How does a small protein grip a surface that is greasy in one place and charged in another? This site sets bulky hydrophobic side chains beside a cluster of acids, with a lone arginine among them. A binder has to bury grease on the first, offer charge to the second, and find something that tolerates the third.

The target is [Ribosomal protein bS18]-alanine N-acetyltransferase from Neptunicella marina, and the binder is a nanobody, which reaches out with three variable loops, CDR1 to CDR3. Everything said here about binding is calculated from modelled structures, and no experiment has yet tested it.

Target sequence: MSYANFLSCLSGKYFAFVAYQNEQLVGLYLAHQVLDELTLIEVGVAPEYRGKGYGKALMQHFEQQGVKRGAQQFWLEVRESNHIAIALYQSLDFSEIEIRKNYYPSENGHENAVVMSKFTF

Starting nanobody: QVQLVESGGGLVQAGGSLRLSCVVSGSVSNVLITGWYRQAPGKQRELVAAIIKNGNTKYVDSVKGRFTISKDNAKKTVYLQMNSLKPEDTADYFCNLKSRDLPGGKVWGQGTQVTVSS

Here is the predicted structure of the unmutated complex.
């Protein structure tokens, strides 16, 4: 799987990568770095590539790019109902830090966010 | 206004111990992570130890087994017990507190110098 840097010039503190397999879009992520802290803003795998380990690969690439750029801590937020993503992040040594109540809109009101973090060591 | 004031640094011989204190003044809620960082001359500031909101602790490999982070909520104080000190532990030590309720999401102390002589 190959990765291409995909950056619209928003501030210079953002970076994004798009992943390809055989010239087909597999997934992407967007990250925001402030000093030694890196936040995963968005990560996604194209529907036809889900369940094949590409989500893990995207996260590993995100972490490697973060370390290369001097990050010492990673942050993300995820819908509480997204058990697959939470399990993936936990398998990569992310810890649940807090629950932000009613953070995300949903079909029947609002949904909680799970705030997760990982140190690079 | 929230301020962090570190104390307990000083000169110590290798193999010795120091206990750093970080007193939190003012009111802060929803503390997510409390940590100790250090910065040696000419080096980048590095995380040494942290307490996560759920009580779990994390340490960089070079201090595991020698340093212990703890807190006393009644005294609003965070501690770093440093045992079996080595010359490479020489640095300025900084307390850091992270909360969404803080301006900028975090606050730093002014630091306390630790010097370990061989």
């Amino acid at each position: 799987m190959s990765y291409a840097n995909f950056l619209s010039c928003l501030s210079g503190k953002y970076f994004a990568f798009v992943a390809y397999q055989n010239e087909q879009l597999v997934g992407l992520y967007l990250a925001h770095q402030v000093l030694d802290e890196l936040t995963l803003i968005e990560v996604g795998v194209a529907p036809e590539y889900r369940g094949k380990g590409y989500g893990k690969a995207l996260m590993q690439h995100f972490e490697q790019q973060g370390v290369k750029r001097g990050a010492q801590q990673f942050w993300l937020e995820v819908r509480e109902s997204n058990h697959i993503a939470i399990a993936l992040y936990q398998s990569l040594d992310f810890s649940e830090i807090e629950i932000r109540k009613n953070y995300y809109p949903s079909e029947n009101g609002h949904e909680n966010a799970v705030v997760m973090s990982k140190f690079t060591f | 206004q929230v301020q962090l004031v570190e104390s307990g640094g000083g000169l110590v011989q290798a193999g010795g111990s120091l206990r750093l204190s970080c007193v939190v003044s003012g009111s802060v809620s929803n503390v997510l992570i409390t940590g100790w960082y250090r910065q040696a001359p000419g080096k980048q500031r590095e995380l040494v130890a942290a307490i996560i909101k759920n009580g779990n602790t994390k340490y960089v490999d070079s201090v595991k087994g020698r340093f212990t982070i703890s807190k006393d909520n009644a005294k609003k104080t965070v501690y770093l017990q440093m045992n079996s000190l080595k010359p490479e532990d020489t640095a300025d030590y900084f307390c850091n507190l992270k909360s969404r309720d803080l301006p900028g999401g975090k606050v730093w102390g002014q630091g306390t110098q630790v010097t370990v002589s061989s």

Numbering runs sequentially along each chain. On the target, Trp75, Ile97, Phe119 and Phe121 supply the grease, Glu37, Glu77 and Glu98 the negative charge, and Arg100 the positive charge. The starting nanobody is the first working design.

### Lys53 and Arg100

Problem: In the binder, Lys53 (CDR2) to Asp reverses a charge, while Arg100 (CDR3) to Lys keeps one. Does the site accept the pair?

Solution: No, this variant is a poorer predicted binder, and the working design stays. Before, both residues form salt bridges with target Glu98. Afterwards the model places neither reliably. Asp53 would probably repel Glu98, though the pair can't be separated.

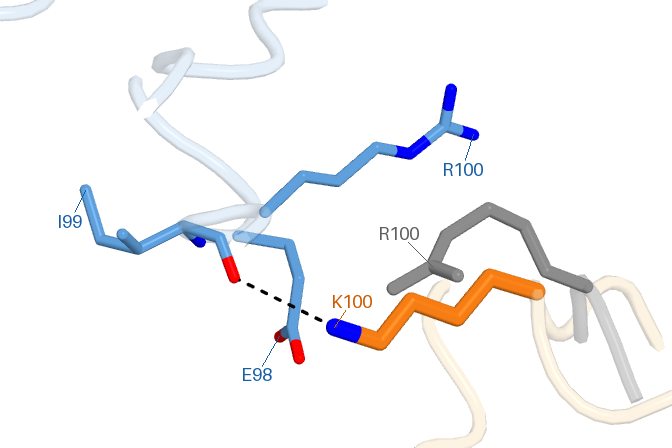
Arg100 to Lys near target Glu98, Ile99 and Arg100, with the old side chain gray, the new one orange and the target blue. Only one of the repeated predictions is pictured each time, with dashes for its possible hydrogen bonds; the discussion ignores those that don't recur across predictions.

### Leu32 and Lys58

Problem: Leu32 (CDR1) to Val trims a hydrophobic side chain, and Lys58 (CDR2) to Met trades charge for grease. Can the binder afford both?

Solution: The modelled interface deteriorates, so neither substitution is kept. Leu32 had rested on target Trp75, Ile97 and Glu98, and Lys58 on Phe119 and Phe121. Neither replacement gets a dependable position, so the contacts can't say which one hurts.

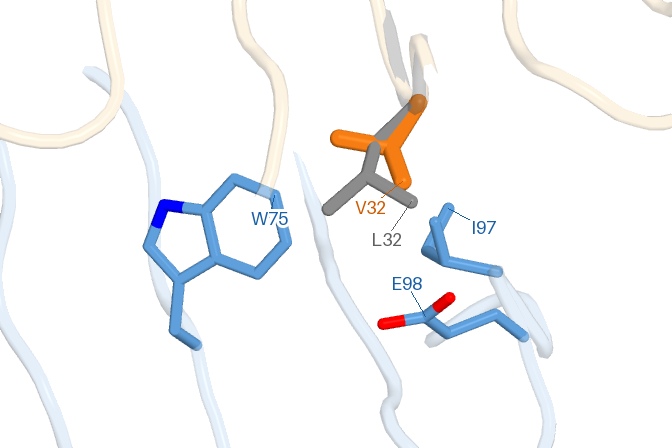
Leu32 to Val, laid onto the earlier design's pose, near target Trp75, Ile97 and Glu98.

### Tyr59

Problem: Tyr59 sits at the edge of CDR2. What follows if Tyr59 to Leu removes its ring and hydroxyl?

Solution: The variant comes out far ahead in the prediction and becomes the working design. Yet residue 59 only grazes target Phe121, before and after. Elsewhere, binder Trp108 gains contact with target Leu35, while Lys98 loses its salt bridge to Glu37 and its hydrogen bond to Gln73. These contacts don't explain so large a gain.

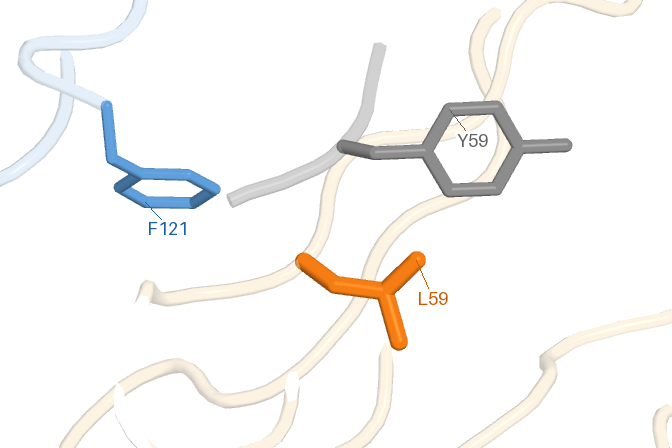
Tyr59 to Leu beside target Phe121.

### Ile52

Problem: Ile52 (CDR2) to Val removes one carbon from a hydrophobic side chain. Does the site notice?

Solution: Hardly: the prediction comes out level, and the working design keeps Ile52. Both side chains lie against target Ile97 and Phe119, as expected of two such similar hydrophobic residues.

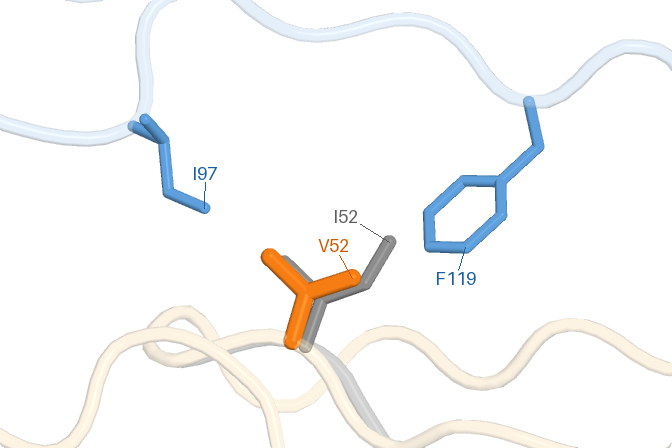
Ile52 to Val against target Ile97 and Phe119.

### Lys58 and Leu59

Problem: Lys58 to Leu and Leu59 to Tyr, both in CDR2, move the grease one place along and bring back the tyrosine. Is the order important?

Solution: This variant falls far behind in the prediction and is dropped. Lys58 had covered target Phe119 and Phe121, while Leu59 touched Phe121 only lightly. The model is unsure of both new side chains. Restoring Tyr59 may contribute, since its removal alone helped, but the share of each substitution is unknown.

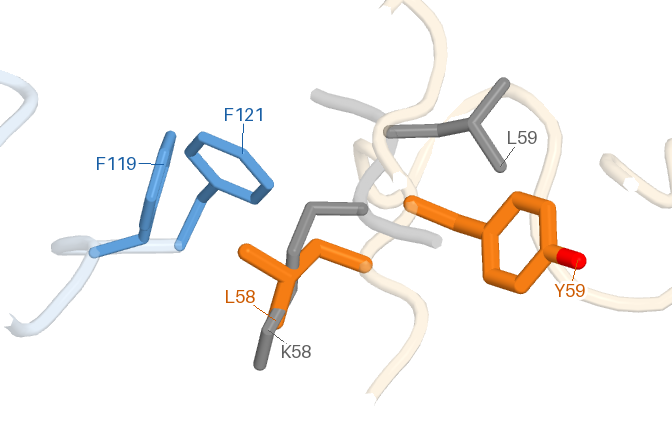
Lys58 to Leu and Leu59 to Tyr near target Phe119 and Phe121.

### Leu32 with a ring

Problem: Leu32 to Tyr, in CDR1, adds an aromatic ring and a hydroxyl. Is a larger, more polar group welcome here?

Solution: By the model, the variant is much less likely to bind, and Leu32 remains. On paper the contacts grow: Leu32 touches target Glu98, whereas Tyr32 touches Ile97 as well and hydrogen-bonds to Glu98. Binder Lys98 even regains its salt bridge to Glu37. The contacts leave the loss unexplained.

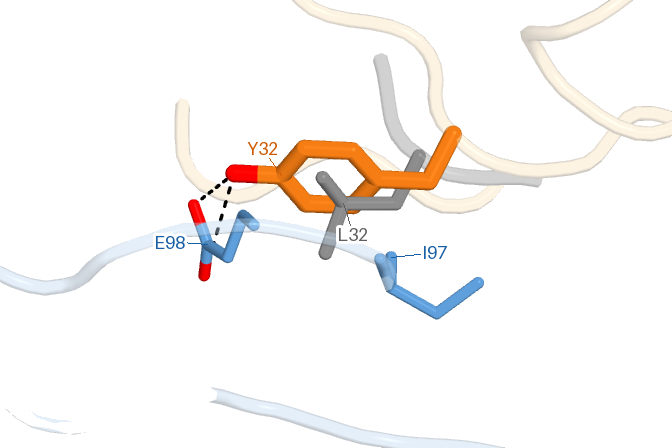
Leu32 to Tyr near target Ile97 and Glu98.

### Leu59 and Arg100

Problem: Leu59 (CDR2) to Asn makes an edge position polar, and Arg100 (CDR3) to Lys swaps one positive charge for another. What does the pair do?

Solution: It is a far poorer predicted binder, and the working design stands. Asn59 still only brushes target Phe121. Arg100 had bridged to Glu98, close to the target's own Arg100; Lys100 bridges to Glu77 instead. Trp108 also loses Leu35. A salt bridge kept in a new place evidently doesn't rescue the pair.

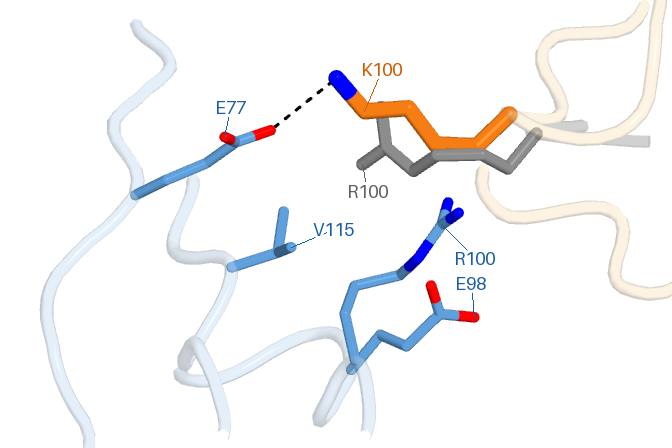
Arg100 to Lys near target Glu77, Glu98, Arg100 and Val115.

### Arg100 and Lys106

Problem: Arg100 to Phe and Lys106 to Thr remove two positive charges from CDR3. Can an acidic site do without them?

Solution: It can, in the prediction: the modelled interface improves, and both substitutions are carried forward. Salt bridges to target Glu98 and Glu37 disappear, and Thr106 finds no steady partner. Phe100, however, lies on target Arg100 and Val115. Losing the like charge near target Arg100 probably helps, though the two changes arrive together.

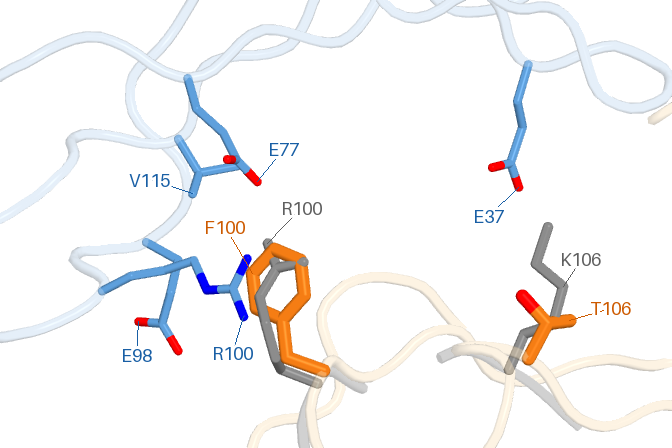
Arg100 to Phe and Lys106 to Thr near target Glu37, Glu77, Glu98, Arg100 and Val115.

### Ile52 again

Problem: Ile52 to Val returns, now with Phe100 and Thr106 alongside. Does the new setting change the answer?

Solution: This time the variant comes out behind in the prediction, so Ile52 stays. The listed contacts are unchanged, with target Ile97 and Phe119 touched by both side chains. They don't show why the verdict differs from the earlier one.

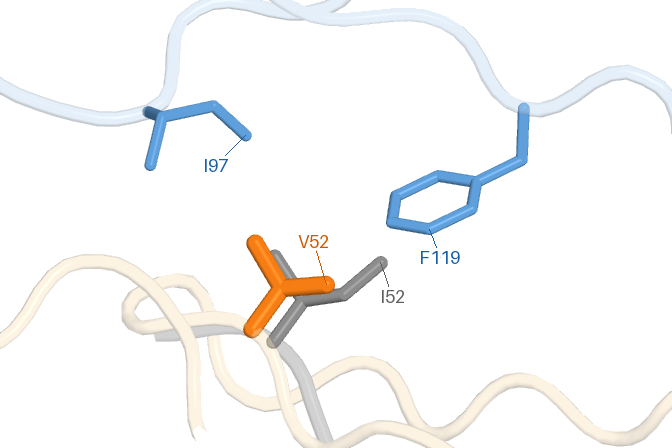
Ile52 to Val against target Ile97 and Phe119, in the newer design.

### Leu59 and Thr106

Problem: Leu59 (CDR2) to Phe enlarges an edge residue, and Thr106 (CDR3) to Lys puts back a charge. Do they serve the binder?

Solution: Yes, the variant is a better predicted binder and becomes the working design. Phe59 still only skims target Phe121. Lys106 regains the salt bridge to Glu37, and Lys98 packs there too, while Lys53 gives up its packing on Glu98. Opposite charges at Glu37 offer a likely reason, but Phe59 may share the credit.

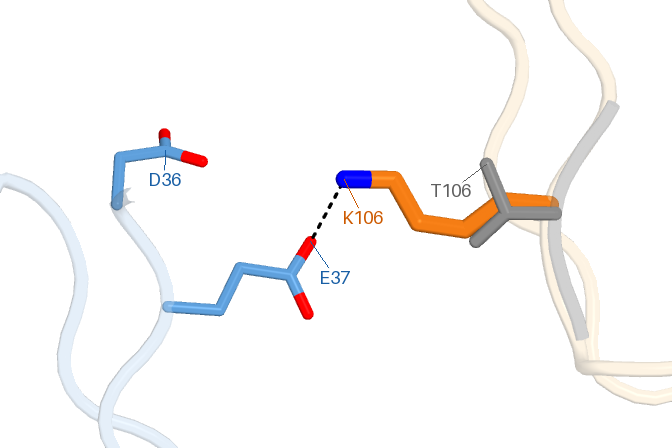
Thr106 to Lys near target Asp36 and Glu37.

### Leu32 and Lys53

Problem: Leu32 (CDR1) to Phe and Lys53 (CDR2) to His put two rings near target Glu98. Can rings replace an aliphatic chain and a firm positive charge?

Solution: The modelled interface deteriorates badly, and both originals stay. Leu32 had covered Trp75, Ile97 and Glu98, and Lys53 had bridged to Glu98. Neither new ring is placed with confidence. Histidine is a less dependable positive charge than lysine, which may matter, but the pair hides each share.

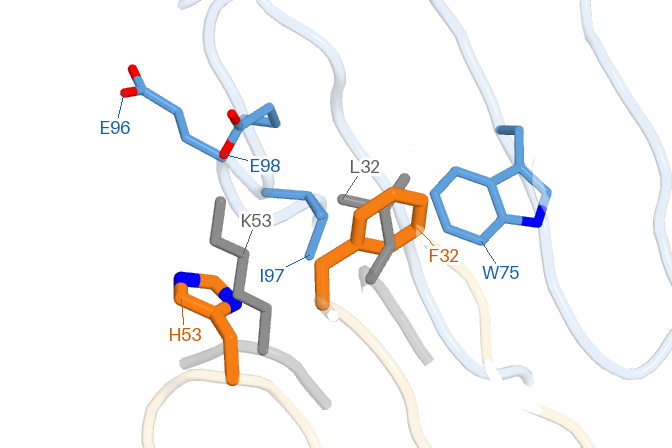
Leu32 to Phe and Lys53 to His near target Trp75, Glu96, Ile97 and Glu98.

### Leu32 and Phe100

Problem: Leu32 (CDR1) to Val and Phe100 (CDR3) to Gly both cut away hydrophobic bulk. How much can go?

Solution: Not this much: the variant falls far behind in the prediction and is set aside. Val32 keeps target Ile97 and Glu98 but loses Trp75. Gly100 gives up the packing on Arg100 and Val115, leaving a hydrogen bond from its backbone to Arg100. Lost hydrophobic cover is the likely cause, from one change or both.

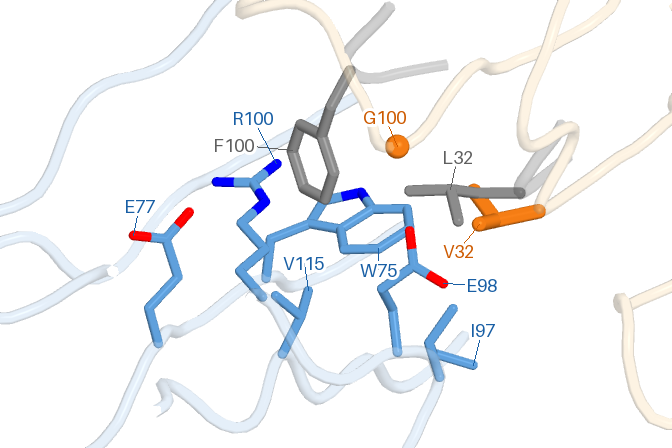
Leu32 to Val and Phe100 to Gly near target Trp75, Glu77, Ile97, Glu98, Arg100 and Val115.

### Asn54 and Lys98

Problem: Asn54 (CDR2) to Phe adds a ring, and Lys98 (CDR3) to Leu removes a charge. Is more grease a fair exchange?

Solution: By the model, this variant is much less likely to bind, and it goes no further. Asn54 had merely grazed target Ile97, but Lys98 had packed on Glu37 and Trp75 and bridged to Glu37. Both new side chains are poorly resolved. Leucine can't replace that salt bridge, though Phe54 may also do harm.

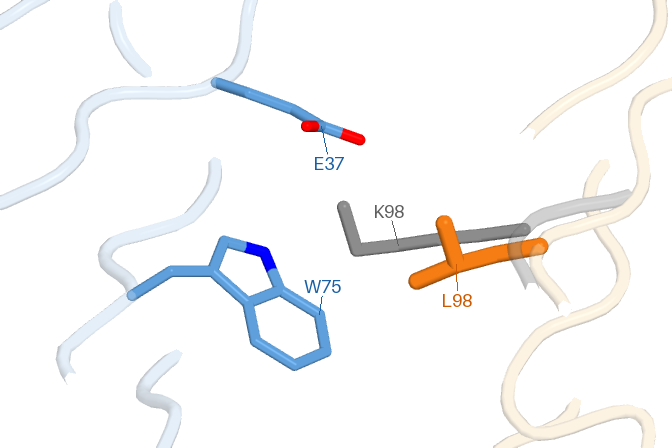
Lys98 to Leu, laid onto the earlier design's pose, near target Glu37 and Trp75.

### Lys58 with a ring

Problem: Lys58 in CDR2 lies among aromatic rings. Would Lys58 to Tyr suit it better?

Solution: It is a far poorer predicted binder, so lysine stays. Tyr58 still packs on target Phe119 and Phe121. The visible losses lie elsewhere: Leu32 leaves Ile97, and Lys98 and Lys106 no longer pack on Glu37. Local contact is therefore not the whole story.

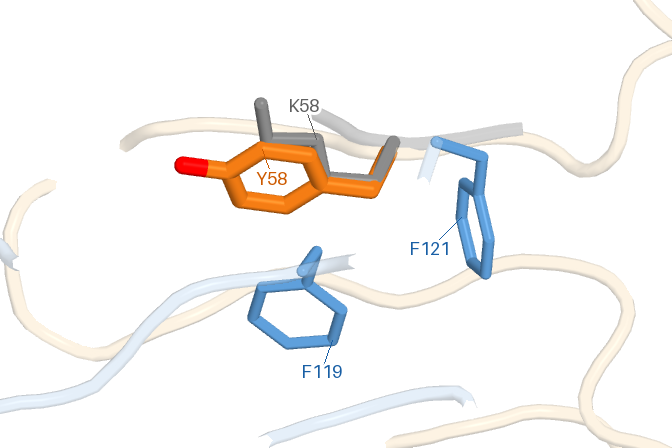
Lys58 to Tyr against target Phe119 and Phe121.

### Lys98 alone

Problem: Lys98 to Leu, in CDR3, now comes without a partner. What is the lysine worth?

Solution: A great deal, by the model: the variant drops far behind, and Lys98 is retained. Its packing on target Glu37 and Trp75 and its salt bridge to Glu37 have no dependable replacement. Leucine carries no charge to answer the acid, which is the probable reason.

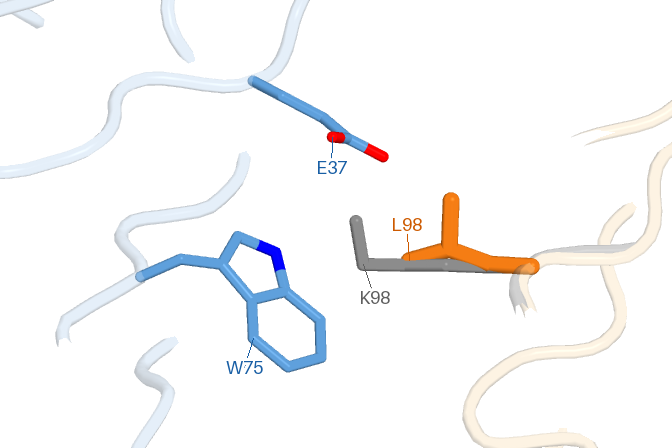
Lys98 to Leu as a single change, laid onto the earlier pose, near target Glu37 and Trp75.

### Lys58 and Phe59

Problem: Lys58 to Leu and Phe59 to Tyr alter neighbours in CDR2. Does the current design take them?

Solution: The prediction turns sharply against the variant, and the working design is unchanged. Lys58's cover over target Phe119 and Phe121 gives way to an uncertain Leu58, and Tyr59 is no clearer. Losing lysine's charge or adding a hydroxyl at 59 could each matter; the pair doesn't say.

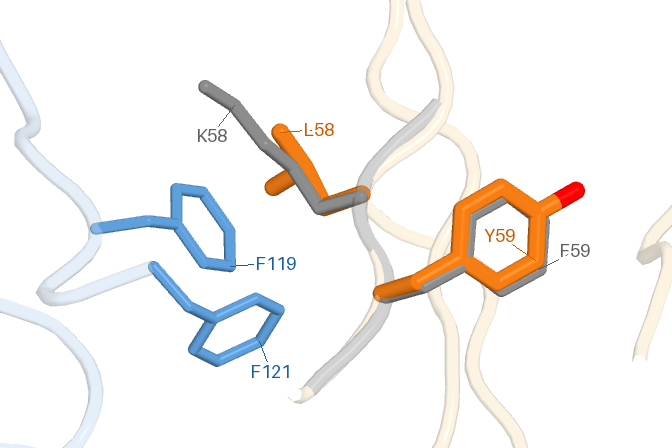
Lys58 to Leu and Phe59 to Tyr, laid onto the earlier pose, near target Phe119 and Phe121.

### Lys58 to a rigid residue

Problem: Lys58 to Pro puts a stiff, uncharged residue in CDR2. Can it stand in for lysine?

Solution: The variant comes out behind in the prediction, and Lys58 holds its place. Pro58 still meets target Phe119 and Phe121, and Lys53 and Asn54 gain packing on Glu98 and Ile97. But Ile33 loses Trp75, and Lys98 and Lys106 lose their packing on Glu37, which may outweigh those gains.

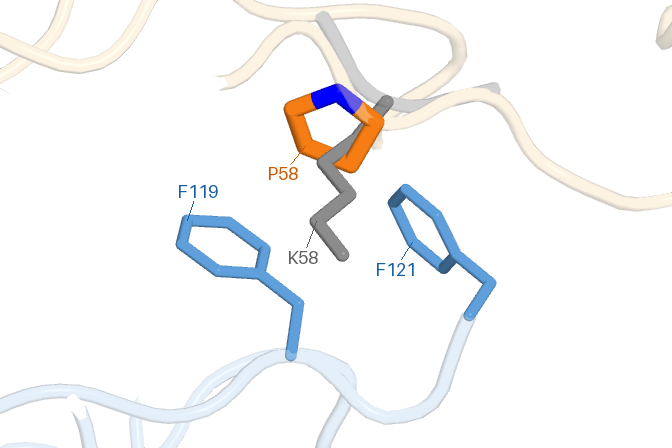
Lys58 to Pro against target Phe119 and Phe121.

### Ile33 and Phe100

Problem: Ile33 (CDR1) to Met lengthens a hydrophobic side chain, and Phe100 (CDR3) to Tyr adds a hydroxyl. Does either detail register?

Solution: Together they leave the prediction about where it was, and the working design is kept. Met33 holds target Trp75 and Phe119 and adds Gln73; Tyr100 stays on Arg100 and Val115. The hydrophobic and aromatic character survives, which fits the even result.

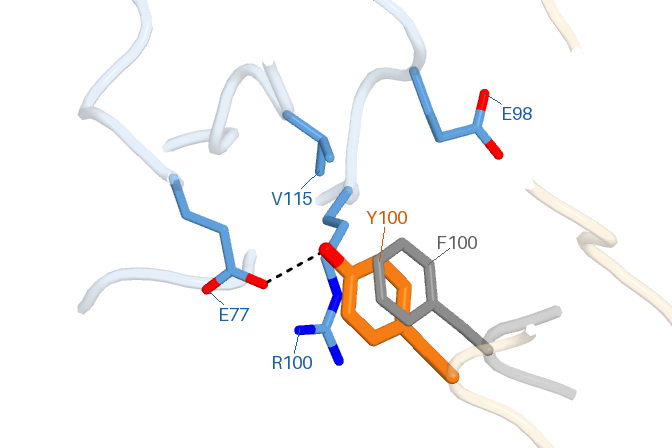
Phe100 to Tyr near target Glu77, Glu98, Arg100 and Val115.

### Asn30 and Lys53

Problem: Asn30 (CDR1) to Glu adds a negative charge, and Lys53 (CDR2) to Arg keeps a positive one. How does the site respond?

Solution: The variant is a far poorer predicted binder, and the working design stands. Arg53 keeps the salt bridge to target Glu98 and adds a hydrogen bond to the backbone of Ile97. Glu30, though, brings a like charge close to Glu98. That repulsion is a plausible cause, but the pair leaves it unproven.

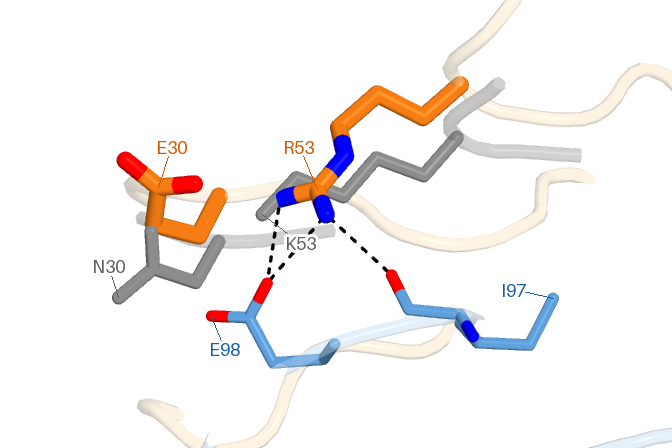
Asn30 to Glu and Lys53 to Arg near target Ile97 and Glu98.

### What this target wants

The best design is the one with Phe59, Phe100 and the restored Lys106. It differs from the starting nanobody only by Tyr59 to Phe and Arg100 to Phe, and comes out far ahead of it in the prediction.

Final design: QVQLVESGGGLVQAGGSLRLSCVVSGSVSNVLITGWYRQAPGKQRELVAAIIKNGNTKFVDSVKGRFTISKDNAKKTVYLQMNSLKPEDTADYFCNLKSFDLPGGKVWGQGTQVTVSS

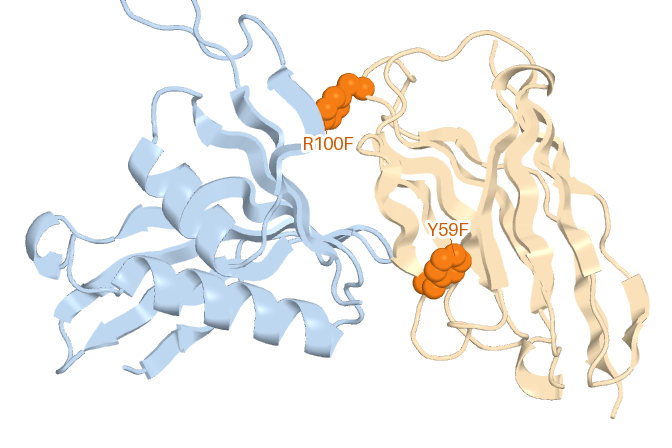
The whole final complex, with target pale blue, binder pale orange and the changed side chains as orange spheres.

The predictions favor a binder that matches each part of the surface in kind. Over the grease, they favor Leu32 on Trp75 and Ile97, and Ile33 and Ile52 on Phe119. Tyrosine at 32 fails alone, while valine and phenylalanine there fail only in company. Valine at 52 is level once and poorer once, so isoleucine is the safer choice.

Against the acids, they favor lysines: Lys98 and Lys106 for Glu37, and Lys53 for Glu98. The case is clearest at 98, where leucine alone costs a great deal. At 53 and 106 other changes always came along. Lys58 is also worth keeping, although it lies on Phe119 and Phe121: tyrosine and proline each do worse alone, even while touching both rings.

Beside target Arg100, an aromatic residue at 100 looks better than a positive charge or a bare glycine, though every test there was paired. At 59, leucine clearly beats tyrosine, and phenylalanine arrives in a better design together with Lys106; the light contact there doesn't explain why.

What to avoid, then, is removing the charge that faces Glu37, and probably placing acids near Glu98. A fuller list of contacts is no guarantee either, as Tyr32 shows.